# Nanobody against a Thermoprotei MarR family regulator

The target is a MarR family transcriptional regulator from Thermoprotei.

Target sequence: MGDRRKQYPDLSDEEYKVLTYFMSNVSVGEILAVRELESIMGLKEPRRIIESLIEKGYIERGSGCYNLSRKKFPRS

Starting nanobody, numbered sequentially along the chain: QVQLQESGGGLVQAGGSLRLSCAVSGITQSDVDVYWYRQAPGKQRELVAIIEEPTEEIYADSAKGRFTISRDNTKNTVYLQMDNLKPEDTAVYYCNALDVYGPYWGQGTQVTVSS

Structure prediction before any mutation:
Amino acid sequence: MGDRRKQYPDLSDEEYKVLTYFMSNVSVGEILAVRELESIMGLKEPRRIIESLIEKGYIERGSGCYNLSRKKFPRS
Amino acid sequence: QVQLQESGGGLVQAGGSLRLSCAVSGITQSDVDVYWYRQAPGKQRELVAIIEEPTEEIYADSAKGRFTISRDNTKNTVYLQMDNLKPEDTAVYYCNALDVYGPYWGQGTQVTVSS
Repeated sequence: MGDRRKQYPDLSDEEYKVLTYFMSNVSVGEILAVRELESIMGLKEPRRIIESLIEKGYIERGSGCYNLSRKKFPRS
Repeated sequence: QVQLQESGGGLVQAGGSLRLSCAVSGITQSDVDVYWYRQAPGKQRELVAIIEEPTEEIYADSAKGRFTISRDNTKNTVYLQMDNLKPEDTAVYYCNALDVYGPYWGQGTQVTVSS
């Protein structure tokens, strides 16, 4: 994943890890996402990292879920 | 064109084993991250295991000690070996591959574990 990492120089390593989680599975319920990021990906305070990605426009908040931004990652 | 094909699902008694396969075409699977997810009826799709480039393996708590993700580069295939299966492992299992162009999904394979 080294080459993809370089495409996001504005992201911390933790932010990049969260972004790739959502790149793989575009829409995830809030509770499940926080649990998986914390317990599987080993991230502390995953909600804070998700909010940073929302502020930067990579993630969008849905109804009870988080979504990969369709503006930054449009479907072909 | 990238395609992923899961296979190896089926009906198995609790305590049994299955090996799921994710056959990849159109890309070299060792160049990308491959994820296994599962989805039980009425539940959200949940992460089971990840194999990252080159060989880093990451597991959900529900999978640790029972499931093993691996690559076979000669067959361009990723496996999920599932041991000591429990009824709560019943689900459709999906693989996806994540490269710079985004995720590619397989169609899923059903795993049913009877007590």

All structures and effects on binding here come from computer predictions, and none is measured.

## CDR1 and CDR3

D33F changes a CDR1 aspartate that has no stable contact with the target. Following D33F, the binder is predicted to bind far less tightly than the starting baseline. No reliable pose emerges, so the contacts offer no explanation.

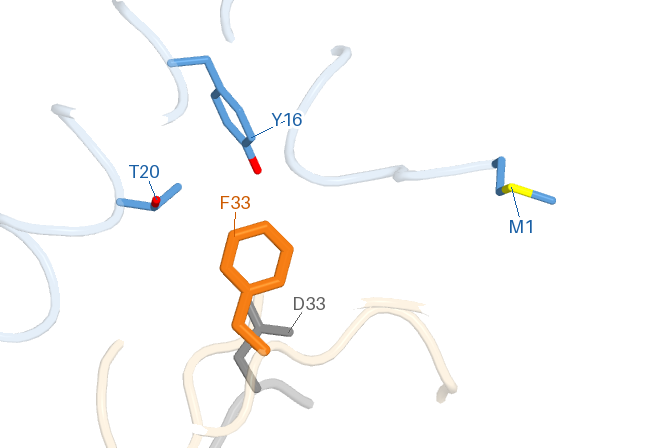
D33F near target M1, Y16 and T20, with the old side chain gray, the new one orange and target residues blue. These views use one predicted model apiece and draw its polar contacts as dashes; the discussion ignores those that don't recur across predictions.

Y35N+L98T+V100Y replaces three side chains at the interface: CDR1's Y35 lies against target S24, CDR3's L98 against target R4, T20, M23 and S24, and V100 against target R4. The combination is computed to be highly unfavorable for binding. The complex cannot be modelled with confidence, and lost packing at 35 and 98 is one possible cause.

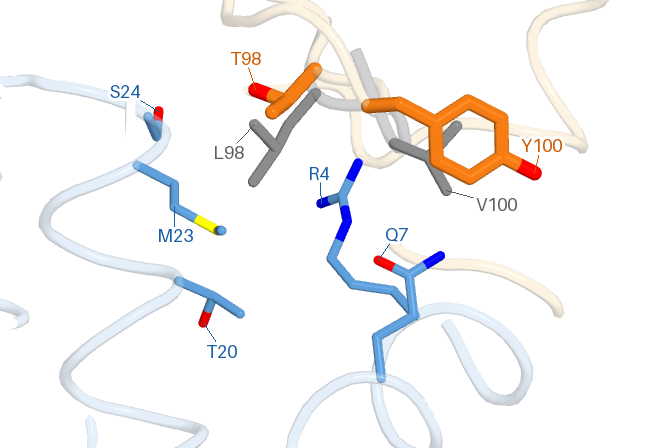
L98T and V100Y laid onto the earlier pose, with target R4, T20, M23 and S24.

V100N changes only the valine resting on target R4. Bearing this substitution, the binder is predicted to bind more strongly, and the mutant becomes the baseline. N100 still rests on R4, and a polar amide probably suits that charged neighbor better than a hydrocarbon does.

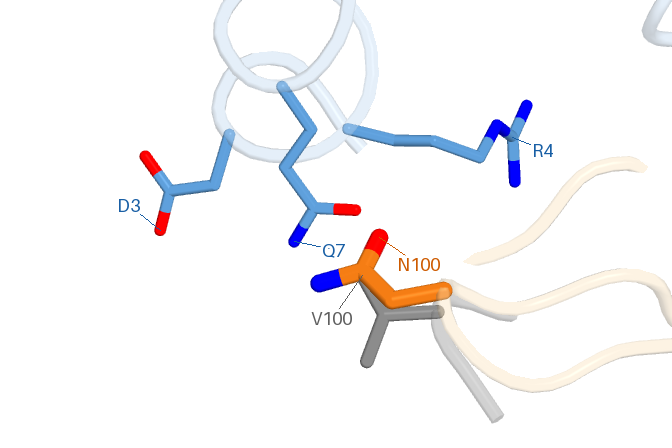
V100N beside target D3, R4 and Q7.

## Position 98 and the surrounding loops

V34I+L98V pairs a CDR1 residue that makes no lasting contact with the leucine spanning target R4, T20, M23 and S24. In their presence, predicted binding appears diminished. I34 remains out of contact, while V98 keeps only M23 and S24 and loses a backbone hydrogen bond to R4. Its shorter reach may contribute, though the two changes are not separated.

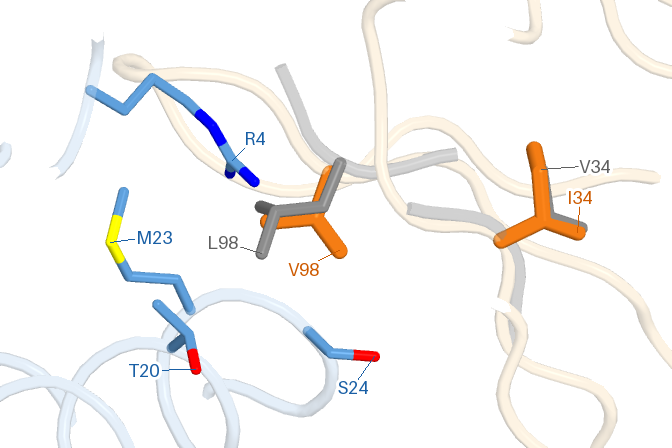
L98V and V34I with target R4, T20, M23 and S24.

E52Y+L98V shortens the same leucine and replaces a CDR2 glutamate that has no steady partner. Modelled binding under this pair is roughly preserved, and the baseline stays. V98 again reaches only target M23 and S24, but Y52 leans on target K17, and binder D33 and Y35 gain hydrogen bonds to target Y16 and T20, respectively. These gains may offset the lost packing.

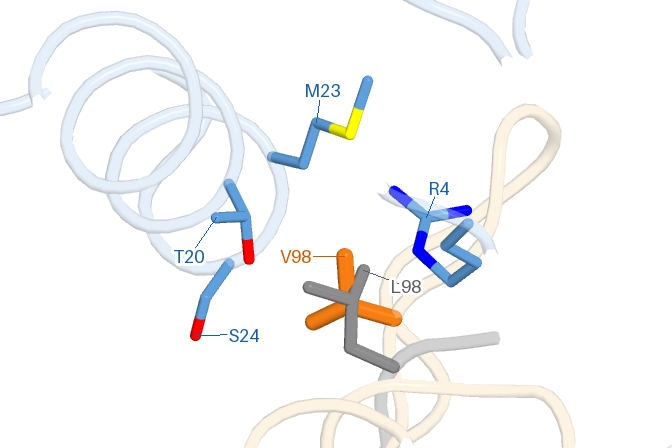
L98V with target R4, T20, M23 and S24.

I58F+L98Y+G102F puts aromatic rings at CDR2's I58, which lies on target I40, at L98, and at CDR3's G102, which grazes target R75. Following these changes, the binder is expected to bind much less tightly. No dependable pose is found, perhaps because the rings crowd the interface.

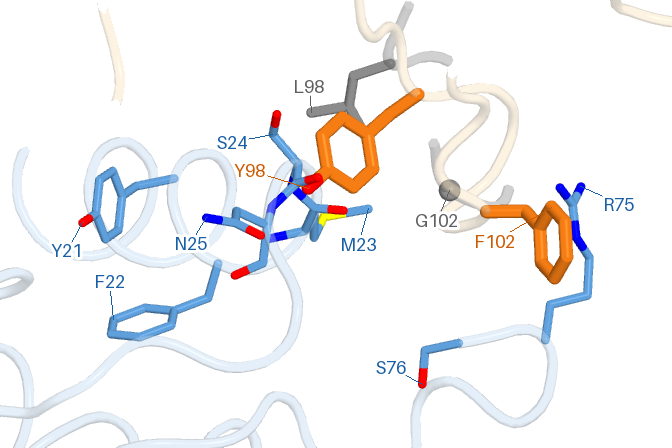
L98Y and G102F laid onto the earlier pose, with target M23, S24, N25 and R75.

E52L+D99E+Y101M changes the unpartnered E52 and two CDR3 residues: D99, whose backbone hydrogen-bonds to target R4, and Y101, which packs against and makes a backbone bond to target R75. The set is predicted to be very unfavorable for binding. The pose shifts, and although E99 keeps its bond, L52 only brushes target K17 and T20, and M101 only S76. Losing the R75 contact and binder Q44's hold on target G29 and L32 may account for the drop.

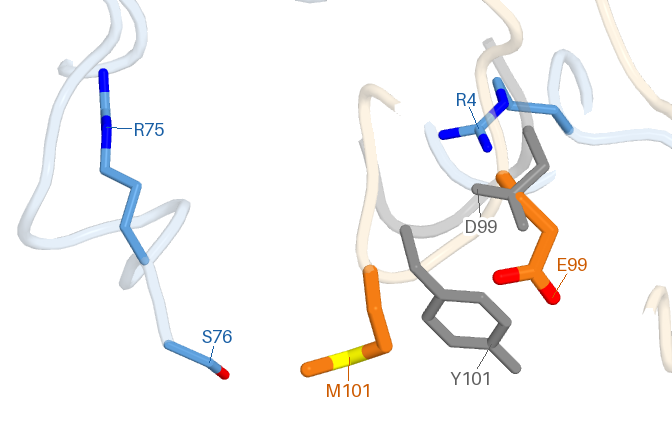
D99E and Y101M with target R4, R75 and S76.

L98I+G102L+Y104E alters the leucine, the glycine near target R75, and CDR3's Y104, which packs against R75 and hydrogen-bonds to it. Bearing these substitutions, the binder is computed to bind far less strongly. L102 meets R75, but E104 finds no stable partner despite its opposite charge. I98 gives up target S24, and binder N96 loses its bond to that serine, so the cost may be shared.

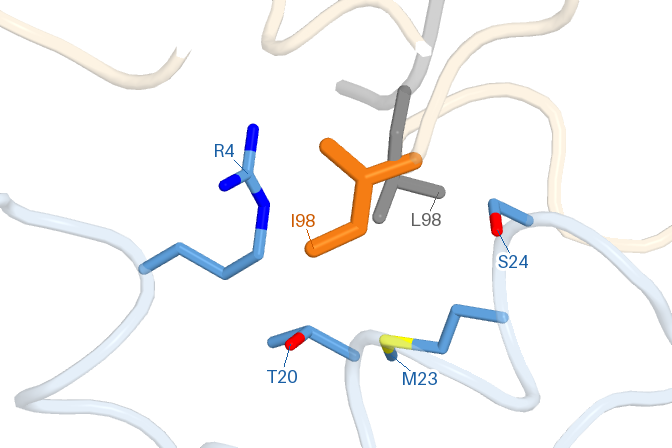
L98I with target R4, T20, M23 and S24.

## CDR2 and the neighboring loops

D31E+I58R+L98I changes a CDR1 aspartate that skims target M1, the isoleucine on target I40, and L98 on its usual patch. In the presence of all three, predicted binding appears enhanced, and this mutant becomes the baseline.

The binder settles into a different pose. E31 makes no steady contact, I98 sits on target T20 and M23, and R58 covers target I40 and M41, despite the like charge of target K17 nearby. In the binder's framework, Y37 moves its hydrogen bond from target S24 to N25, R45 bonds to the S24 backbone, and L47 packs against target E36. Arginine's long hydrocarbon stem may help by reaching both hydrophobic residues.

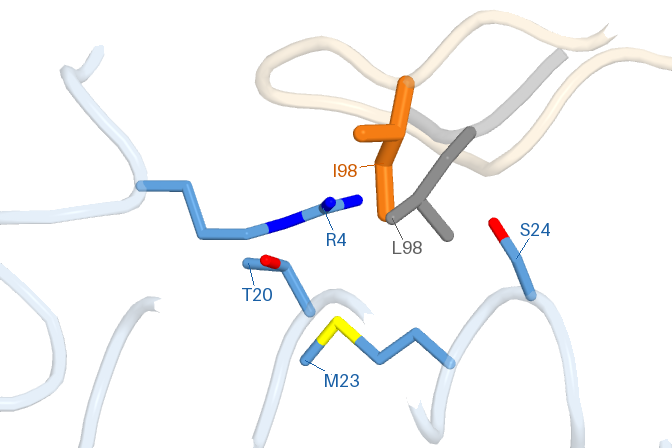
L98I in this mutant, with target R4, T20, M23 and S24.

E31D+E52Y+E57T replaces three glutamates. E31 and E57 have no steady partners, but in this baseline E52 forms a salt bridge with target K17. Predicted binding under these changes is impaired. D31 and T57 stay out of contact, Y52 only grazes target M41, and a shift in pose undoes the recent framework contacts. The missing salt bridge is a plausible cause.

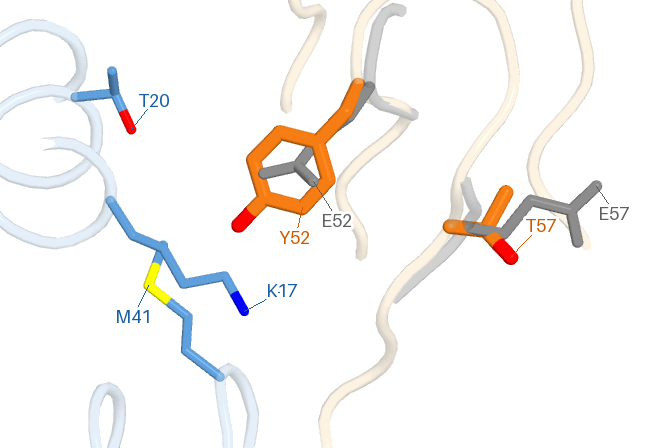
E52Y and E57T with target K17, T20 and M41, the old binder laid onto the new pose.

R58I alone restores isoleucine in place of the arginine covering target I40 and M41. Following R58I, the binder is predicted to bind far less tightly. I58 reaches only I40, the pose moves, and the recent contacts of binder Y37, R45 and L47 disappear. This isolates R58 as important in this baseline, probably because it supports the new pose.

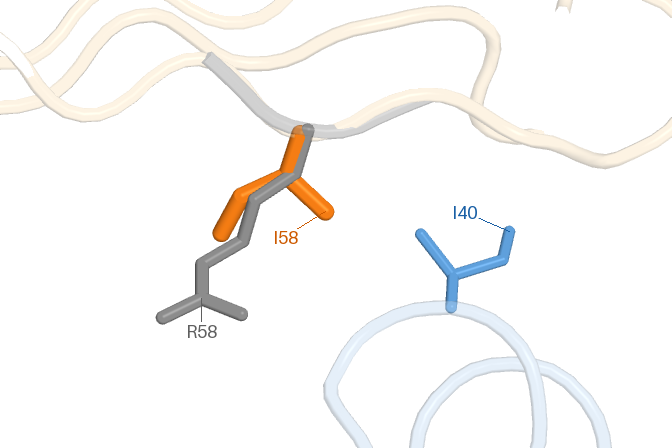
R58I beside target I40, the old binder laid onto the new pose.

R58I+D99V+Y101L combines that reversion with changes to D99 and Y101, whose backbones both now hydrogen-bond to target R4. The trio is modelled as strongly unfavorable for binding. The pose shifts, I58 again holds only target I40, and neither V99 nor L101 keeps its bond to R4. R58I is very costly by itself, so the share of the other two is unknown.

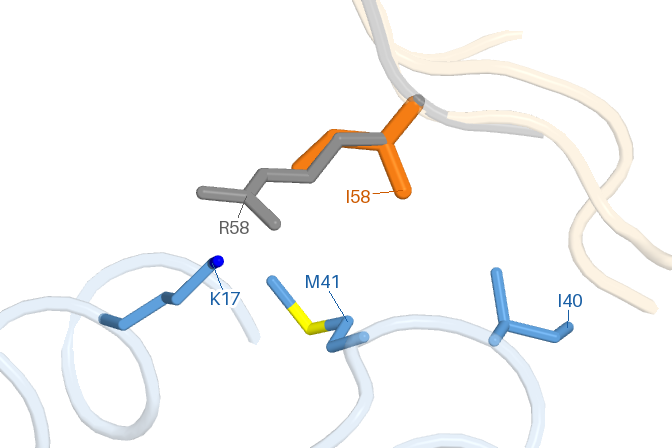
R58I with target K17, I40 and M41, the old binder laid onto the new pose.

E31D+E52Y changes the free E31 and the glutamate paired with target K17, this time leaving E57 intact. Bearing these substitutions, the binder is expected to bind less strongly. In a shifted pose, both new residues lie by target M1, and binder R58 loses target M41. E57T is therefore not needed for the decline. Tyrosine at 52 may cost more here than in the earlier baseline because there is now a salt bridge to lose.

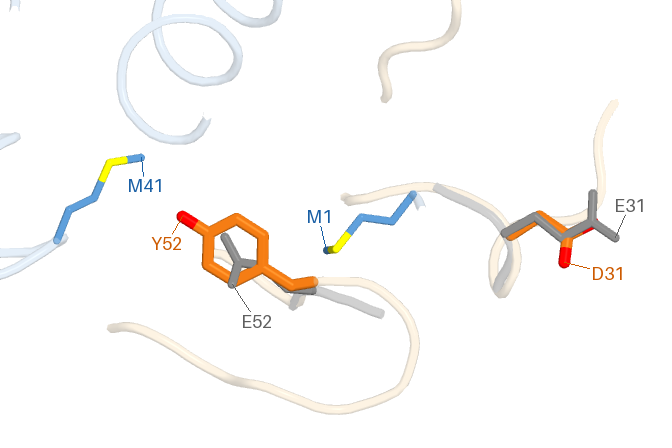
E52Y and E31D with target M1 and M41, the old binder laid onto the new pose.

Y59L+Y101F changes a CDR2 tyrosine at the edge of target I40 and the tyrosine whose backbone bonds to target R4. In their presence, computed binding appears greatly diminished. L59 still skims I40, F101 trades the R4 bond for packing on target M1, and binder I98 loses target T20. CDR3 may sit less well, though these small differences hardly explain so large a drop.

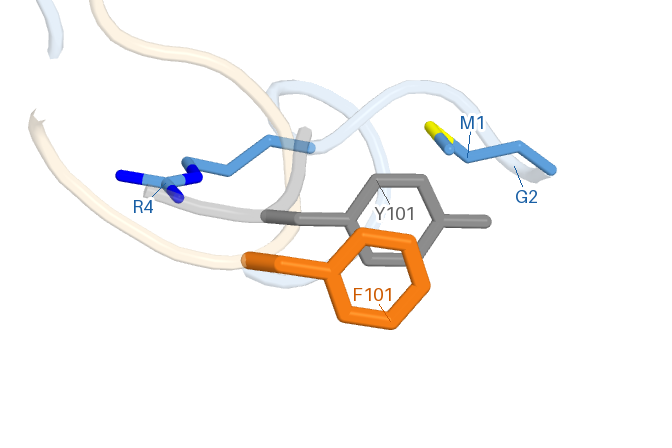
Y101F with target M1, G2 and R4.

## Position 100 and CDR2

R58G+I98V+N100G trims R58 on target I40 and M41, I98 on target T20 and M23, and N100, which now packs on target D3 and R4 and hydrogen-bonds to the backbone of G2 and R4. Predicted binding under these changes is severely impaired. G58 and G100 scarcely reach the target, and V98 keeps only M23. Thinning three contact sites at once probably explains the result.

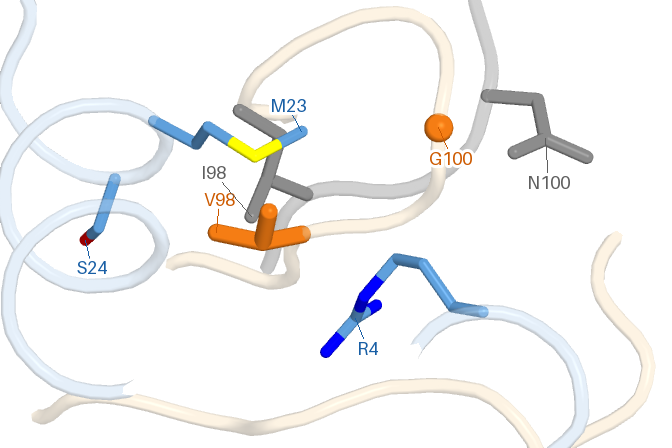
N100G and I98V with target R4, M23 and S24, the old binder laid onto the new pose.

T55G+N100D changes a CDR2 threonine with no stable contact and the asparagine bonded to the target's N-terminal backbone. Following these changes, the binder is predicted to bind more tightly, and the mutant becomes the baseline. D100 packs on target G2 and R4, bonds to the D3 backbone and keeps its own backbone bond to R4. Its negative charge may suit the nearby arginine and backbone amides. G55 touches nothing steadily but could help by letting its loop bend, so neither change gets sole credit.

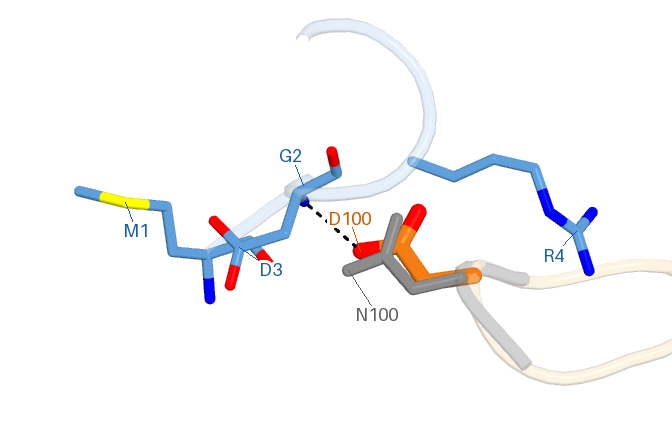
N100D with target M1, G2, D3 and R4.

I50D+E52D+Y101F changes CDR2's I50 on target I40, E52 in its salt bridge with target K17, and Y101, now only marginally in touch with target R4. The combination is computed to be very unfavorable for binding. D50 hardly meets I40, D52 loses K17, and F101 still just brushes R4. The likely problems are a charge beside a hydrophobic patch and an acid too short to reach the lysine.

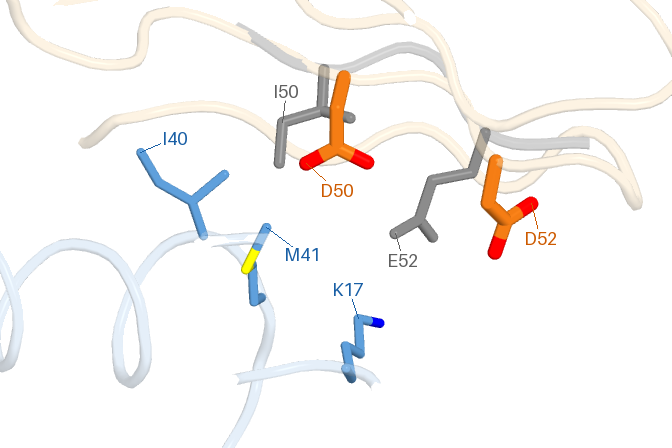
I50D and E52D with target K17, I40 and M41.

I50S+D100I replaces the isoleucine on target I40 and the aspartate held against target G2, D3 and R4. Bearing these substitutions, the binder is predicted to bind much less strongly. S50 exchanges packing for a hydrogen bond to the I40 backbone, while I100 only rests on D3 and loses its hydrogen bonds. Each site seems to receive the chemistry better suited to the other.

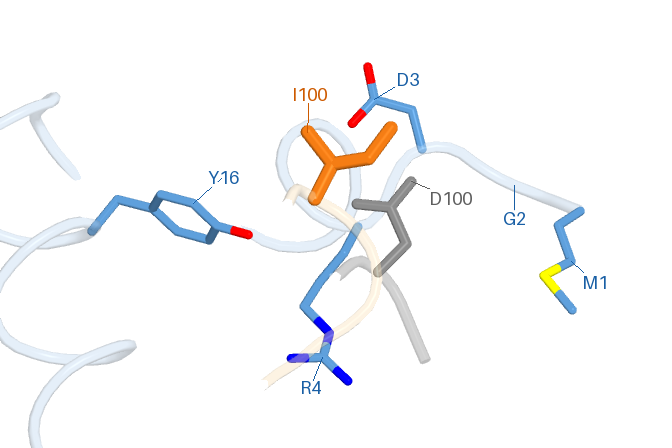
D100I with target M1, G2, D3, R4 and Y16.

## What the target wants from a binder

The best design carries D31E+T55G+I58R+L98I+V100D. It has a confidently modelled interface and is predicted to bind far better than the starting nanobody.

Final sequence: QVQLQESGGGLVQAGGSLRLSCAVSGITQSEVDVYWYRQAPGKQRELVAIIEEPGEERYADSAKGRFTISRDNTKNTVYLQMDNLKPEDTAVYYCNAIDDYGPYWGQGTQVTVSS

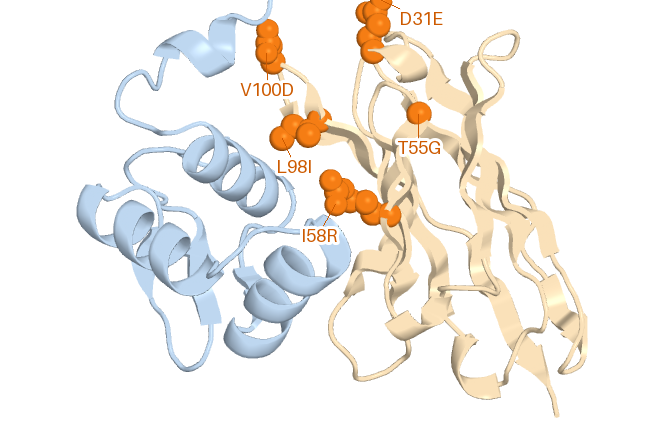
The final complex, with the target pale blue, the binder pale orange and side chains that differ from the start as orange spheres.

The predictions favor a small polar or acidic side chain at binder position 100, facing target G2, D3 and R4. They also favor hydrophobic cover on target I40 and M41, supplied by L47, I50, A60 and the stem of R58. Positions 100 and 58 have the clearest support, because each has a single-change mutant. Evidence from combined changes favors glutamate at 52 to reach target K17 and isoleucine at 98 against target T20 and M23.

The rest of the modelled interface comes from binder Y37, R45, N96, P103 and W105 around target S24 and N25, with Q44 at target G29 and L32. None of these residues is varied here.

The predictions argue against isoleucine in place of R58, phenylalanine at 33, and trimming several contact residues together. They also discourage small polar residues at 50, isoleucine at 100 and replacing Y101, although those changes appear only in combinations.